Mutating a minibinder against phosphopantetheine adenylyltransferase

A tyrosine stood out at the binding site of this Microbacteriaceae phosphopantetheine adenylyltransferase, at one end of a helical patch of proline, methionines and leucines. A 67-residue minibinder covered the patch and reached into a charged region nearby. All structures were computed, and effects on binding were predicted from those models rather than measured.

Target sequence: MSSIAVVPGSFDPVTLGHLDVIRRAATIFDELHVLVVHNPGKSAMLPIAERVNLLQKSIDEDPEMPDNITVASWSVGLLVDYCTEVGANVLVKGIRSQIDVAYETPMVLMNRSLAGVETIFLLPEPSHSHVSSSLVRQVAALGGDVSEYVPPAVAQFLDKTRPA

Starting binder: DEELRRIAREVQENTNDYDRLVEILIRAVRIFRPYNEAFEGYDDEELAEYFVASLYGDDFDEFRRRR

Structure prediction before any mutation:
């Protein structure tokens, strides 16, 4: 029986921290799905199709990335509904500290109750762990350079879409 | 435990109604708040919005606010 895990997120945009977690998770499970989700409570900076494209390109360009990764999107239901659809019973999330676990714990238990899905936390390298997509978006909005925090595909995309 | 399972069933019945999900998850917030000091500084509705975001796969980092 194959082990299938899902790494969910908005990936708006994908960061080096996200890729670190994806790379690690892909070495543990037979198949890894990287799932771009829609948060109905907010507007995303990038359209979902662009987030998927940047993720796929960044994974393809990473020579250390295992070859068992599927990038997909899901906007038609709960996260755990996707897990059930593809036969995944594990979610993988990156964390930076104990306080992240505290924030995540209630919904770990809720997802278990909803669908029997378990959650595993992975720690990326410390050098990747302190920059979030939210921070990337804030810096970029102020005209700052984010190239040290995101994959080259993302940096190139943000540079091209900068107003003249 | 039993209340969490009831909340989960209500979530499943209301998956495309954001405002209703926020209302439902306020009860989950109240279950977990006494056991989670990290939630100090957030009101119930703010945390319920995070819980809804998490149901759809977003994480707390996208929600985090300055204190």

The tyrosine was target Tyr103, and the patch continued through Pro106, Met107, Leu109, Met110 and Leu114. The binder's first three helices lay against it, while acidic residues near the binder's C terminus paired with target Lys42, Arg96 and Arg137. Each mutant was made from the running best and compared with it.

L55F/R64Y was predicted to bind more weakly than the start. In helix 3, Phe55 kept the leucine's contacts with target Leu79 and Met107 and reached Met110 and Leu114, but helix 1 lost some packing there, suggesting crowding. In helix 4, Tyr64 lay against target Arg96 and Asp100 without the arginine's salt bridge to Asp100. Either mutation could have been responsible.

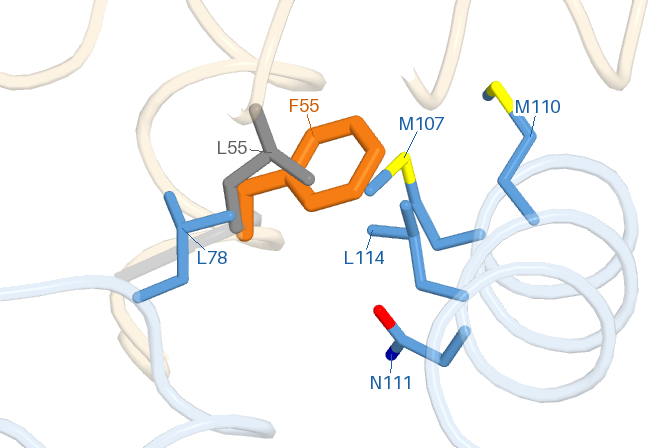
L55F, with the old side chain gray, the new one orange, and target residues including Met107, Met110 and Leu114 blue. The close-ups each come from a single predicted structure, whose polar contacts are dashed; the text goes by what most predictions agree on, which may be fewer bonds.

G57M/R67F was predicted to bind far more weakly. Binder Gly57 had grazed target Pro8, Gly9, Val37 and Leu79, and the terminal Arg67 had no stable partner. The mutant could not be placed reliably, so the idea that methionine overfilled the glycine's space remained a guess.

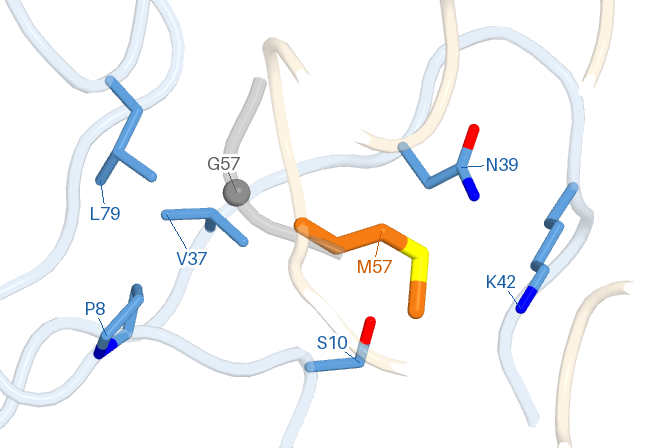
G57M among target Pro8, Ser10, Val37 and Leu79.

For F32W/D58F, the prediction was weaker binding. Trp32 in helix 2 covered target Pro106 and Leu109 as phenylalanine had. The binder's loop residue Asp58 had hydrogen-bonded to target Ser10 and Asn39 and paired with Lys42. Phe58 offered only packing, and binder Glu62 lost its salt bridges too, so a ring probably suited this polar region poorly.

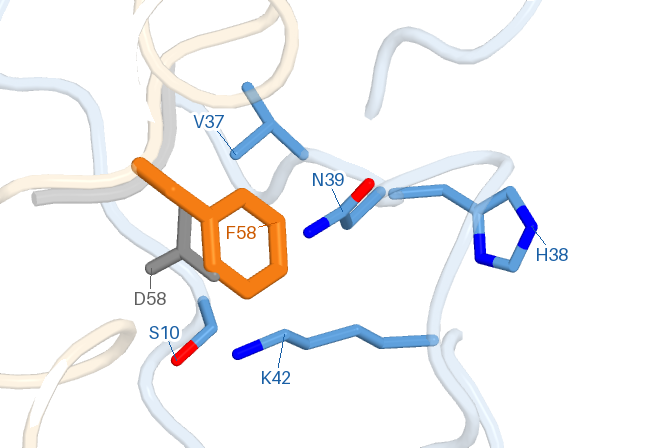
D58F beside target Ser10, Asn39 and Lys42.

F32I/E62N weakened predicted binding greatly. The smaller Ile32 touched target Pro106 but no longer Leu109, and binder Leu4 came off the patch. In helix 4, Asn62 replaced the glutamate's salt bridges to target Lys42 and Arg137 with hydrogen bonds. Lost nonpolar cover and lost charge pairing may both have contributed.

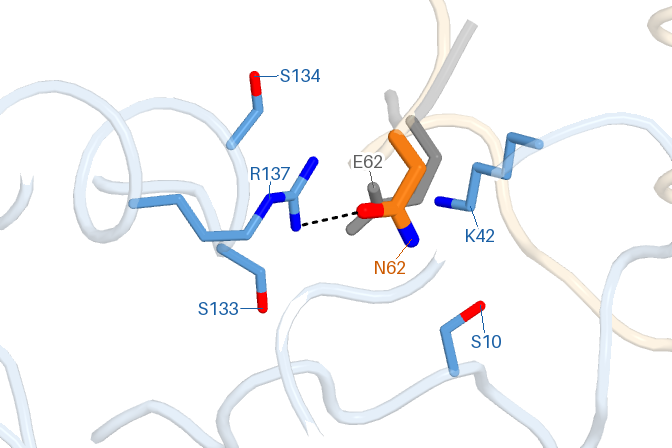
E62N with target Lys42, Ser134 and Arg137.

A8L/A28F was predicted to bind more tightly and became the running best. Leu8 in helix 1 added target Met110 to the alanine's contacts with Ser113 and Leu114. In helix 2, where Ala28 had hardly reached target Met110, Phe28 rested on both it and Pro106. The pair plausibly filled empty nonpolar space, although binder Leu4 and Ile7 lost packing. Binder Gly57 also gained a backbone hydrogen bond with target Gly9.

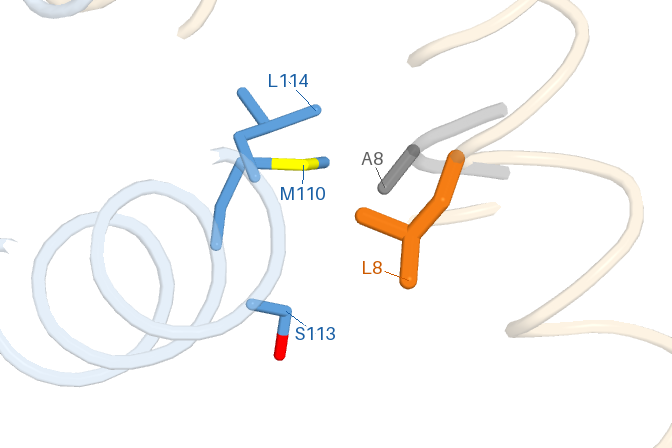
A8L against target Met110, Ser113 and Leu114.

With I7N/R65N, the binder was expected to bind more weakly. Position 7 lost a marginal contact with target Met110, while position 65 went from skimming target Ser132 and Gln138 to resting on Ser134. These small shifts did not explain the result, though asparagine's low helix propensity might have mattered at both sites.

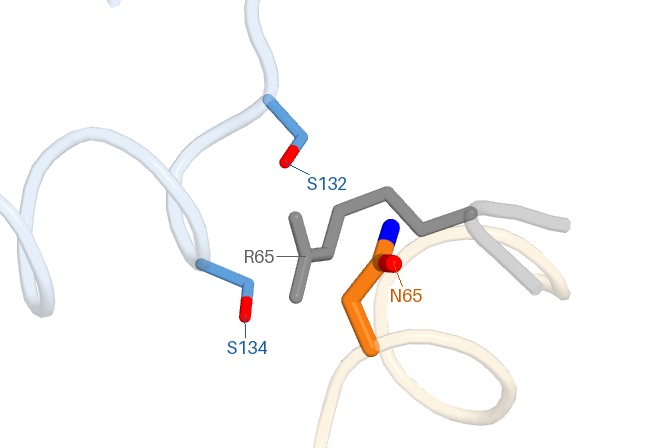
R65N near target Ser132 and Ser134, with the old binder superimposed on the new pose.

F39Y/L47V gave tighter predicted binding, and both mutations were carried forward. The binder's loop residue Phe39 had lain against target Tyr103 and Pro106. Tyr39 left Pro106, stayed on Tyr103 and hydrogen-bonded to its backbone. Position 47 in helix 3 made no lasting target contact before or after. The new bond was the visible gain, but an indirect effect of Val47 was also possible.

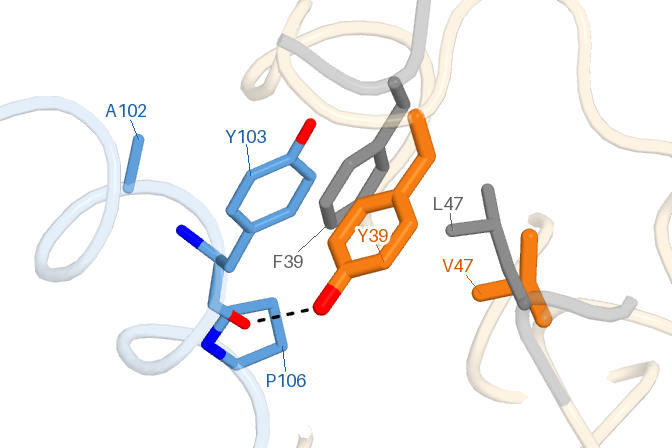
F39Y/L47V with target Ala102, Tyr103 and Pro106.

Y39F/D61S left predicted binding about the same and was not kept. Binder Phe39 still touched target Tyr103 without the hydrogen bond, and position 61 merely brushed target Arg96 instead of Ser132. This cast doubt on the hydroxyl as the source of the preceding gain.

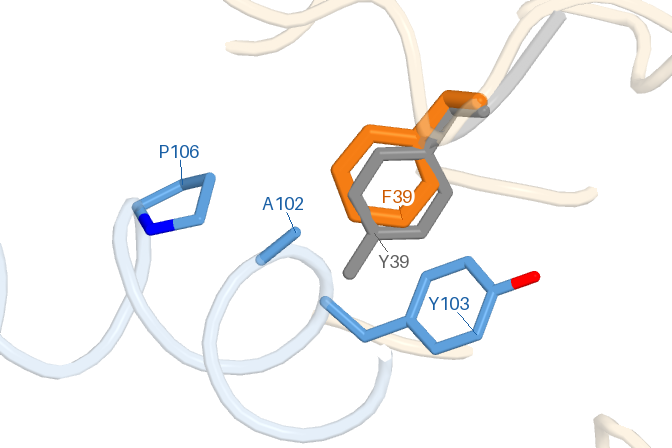
Y39F beside target Ala102, Tyr103 and Pro106.

Y56V/E62Y was predicted to bind more weakly. Tyr56, at the end of helix 3, had spanned target Pro40, Gly77 and Leu78, whereas valine touched only Asn39. Binder Tyr62 lost the glutamate's hold on target Ser134 and Arg137 and found no replacement. Losing either the broad ring or the charge could have accounted for the decline.

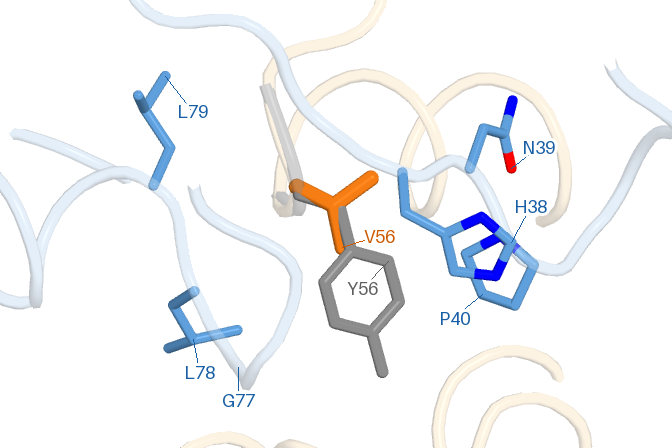
Y56V among target Asn39, Pro40, Gly77 and Leu78.

Y39F/D61L made no clear difference to predicted binding, so the running best stood. Binder Phe39 again lacked the hydrogen bond, while Leu61 settled against target Asp100 and Tyr103. That packing may have been offset by lost salt bridges, from binder Glu62 to target Arg137 and from binder Arg64 to target Asp100.

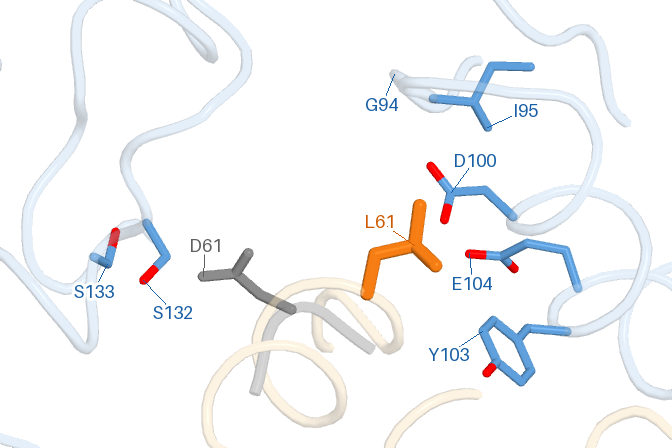
D61L near target Asp100, Tyr103 and Ser132.

L4Y/F60D was predicted to bind more tightly and became the running best. Binder Leu4 had by then no steady partner, whereas Tyr4 lay against target Ser113 and hydrogen-bonded to it. Binder Phe60 had rested on target Glu104, but Asp60 formed salt bridges with Lys42 and Arg137, taking over the latter from binder Glu62. Both residues seemed well matched to their surroundings, and neither was tested alone.

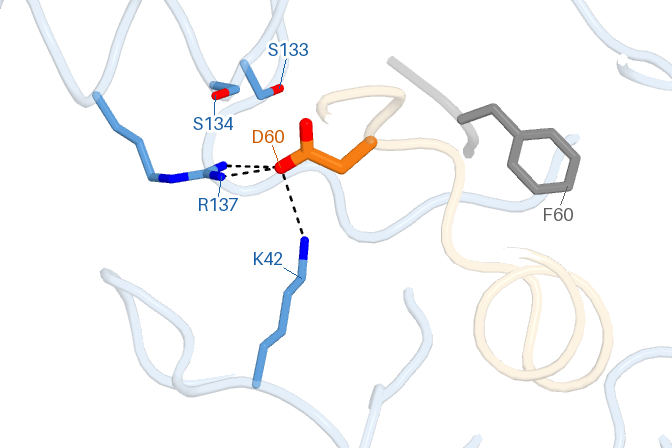
F60D with target Lys42 and Arg137, the old binder overlaid on the new pose.

Predicted binding was essentially unchanged by A38M/Y39F, which was set aside. In the binder's loop, Met38 touched target Ala102 and Tyr103 just as alanine had, so its length brought no new partner. Removing the hydrogen bond from binder Tyr39 once more had no evident cost.

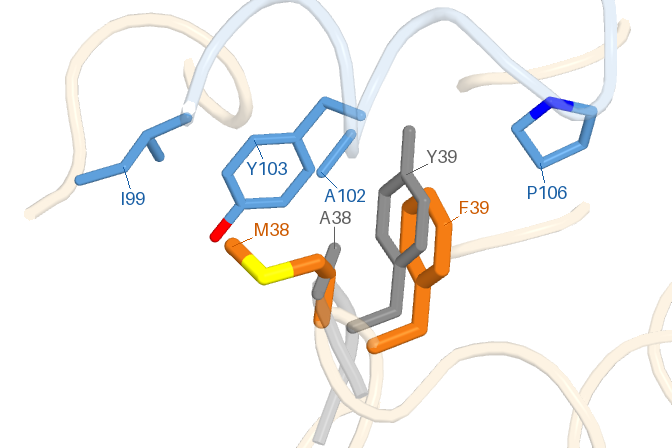
A38M/Y39F beside target Ile99, Ala102 and Tyr103.

L25R/Y39E was expected to bind much more weakly. Leu25 in helix 2 had packed against target Met110, and arginine made no stable contact. Binder Glu39 left target Tyr103 for a hydrogen bond to Gln98, and binder Tyr4, Gln12 and Ala38 also lost contacts. Charged groups were probably poor substitutes along this largely nonpolar face.

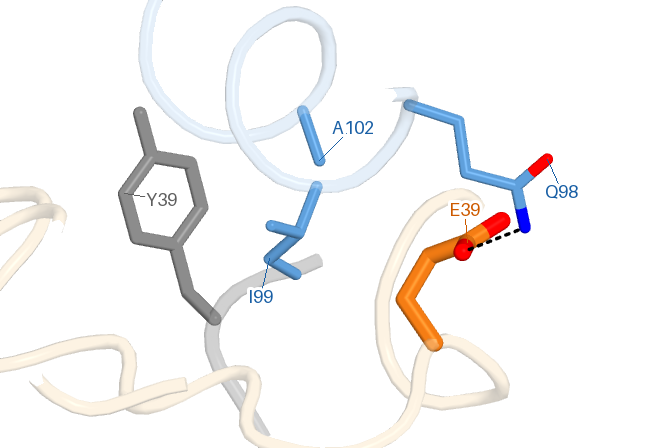
Y39E near target Gln98, Ile99 and Ala102, the old binder overlaid on the new pose.

L8D/D61Y led to weaker predicted binding. Binder Asp8 hydrogen-bonded to target Ser113 and still touched Leu114, but gave up Met110 and put a charge beside the hydrophobic patch. Binder Asp61, which in this running best paired with target Arg96, became a tyrosine that scarcely reached Lys42. Both losses were plausible causes.

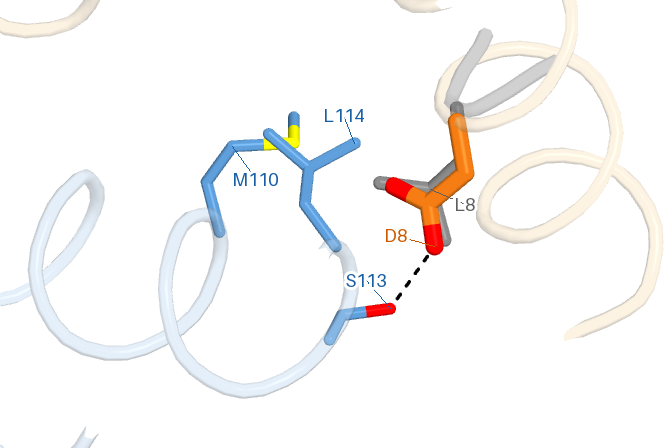
L8D against target Met110, Ser113 and Leu114.

Y39L/F51I produced a large drop in predicted binding. Unlike phenylalanine at that position, binder Leu39 lost target Tyr103 altogether. Ile51 in helix 3 kept target Pro106 but lost Met107, which binder Leu55 also left. Hydrophobicity alone appeared insufficient, and at least one of these positions probably needed a ring's reach and flat surface.

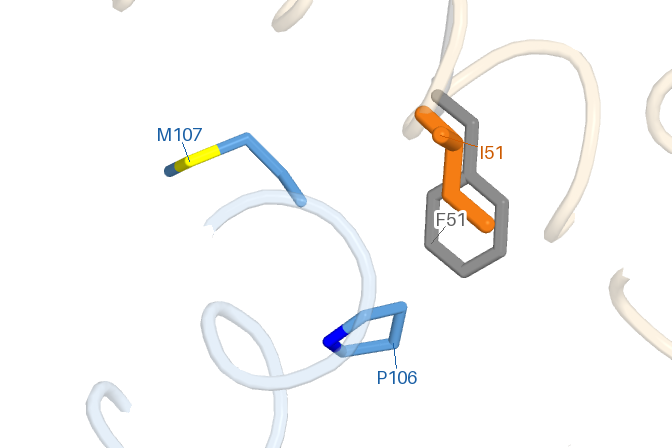
F51I with target Pro106 and Met107.

Y50H/R64K was predicted to bind about as tightly as the running best and was not adopted. Binder Tyr50 had only skimmed target Tyr103 and Glu104, so little was lost when histidine made no contact. Binder Lys64 kept the arginine's contacts with those residues, shedding both a salt bridge to target Asp100 and a likely repulsion from Arg96, effects that may have cancelled.

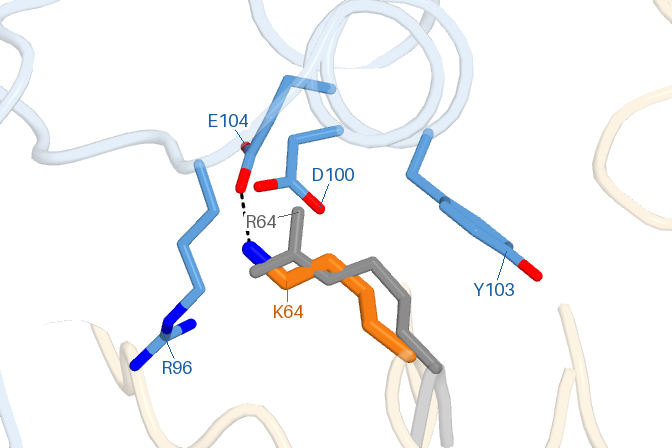
R64K among target Arg96, Asp100, Tyr103 and Glu104.

Y50N/D61Y was predicted to bind more weakly. Binder Asn50 gained a hydrogen bond to target Tyr103, but Tyr61 again forfeited the salt bridge to target Arg96, and binder Arg64 came off Tyr103. Both mutants containing D61Y declined, which implicated it without isolating it. Serine and leucine had been tolerated there in an earlier background, where Asp61 had no salt bridge to lose.

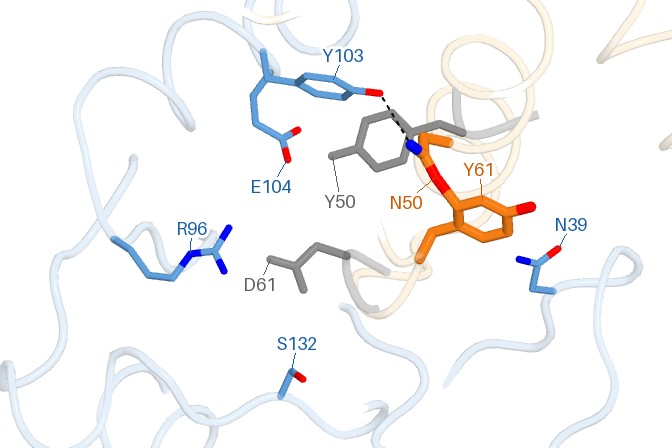
Y50N/D61Y with target Arg96, Tyr103 and Glu104.

The overall best was L4Y/A8L/A28F/F39Y/L47V/F60D, which had a confidently modelled interface and was predicted to bind far more tightly than the start.

Final binder: DEEYRRILREVQENTNDYDRLVEILIRFVRIFRPYNEAYEGYDDEEVAEYFVASLYGDDDDEFRRRR

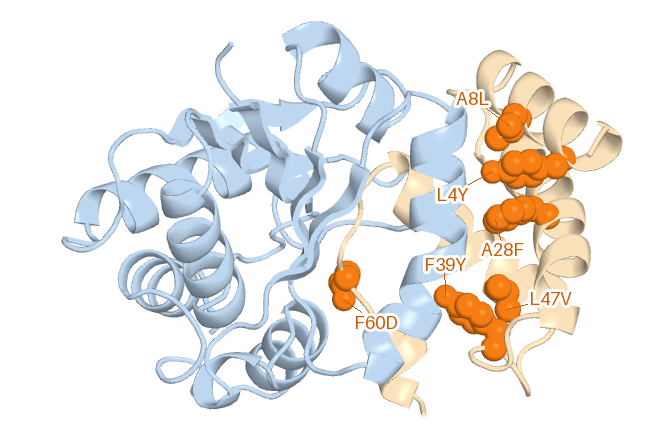
The final complex, with the target pale blue, the binder pale orange and side chains that differ from the start as orange spheres.

The predictions favored a binder that covered target Pro106, Met107, Met110 and Leu114 with sizeable nonpolar side chains, here Leu8, Leu25, Phe28, Phe32, Phe51 and Leu55, with Tyr4 bonding to target Ser113 at the edge. They favored an aromatic ring at binder position 39 against target Tyr103, with or without a hydroxyl, and another at 56 across target Pro40, Gly77 and Leu78. In the charged region they favored glycine at binder position 57 and acidic residues at 58, 60, 61 and 62, near target Lys42, Arg96 and Arg137. Binder positions 38, 50 and 64 tolerated methionine, histidine and lysine, respectively.

The predictions argued against charges at binder positions 8, 25 and 39, smaller aliphatic residues in place of the rings at 32, 39, 51 and 56, added bulk at 55 or 57, and aromatic replacements for salt-bridged acids. Because the mutations came in pairs, this overall pattern was better supported than the preference at any single position.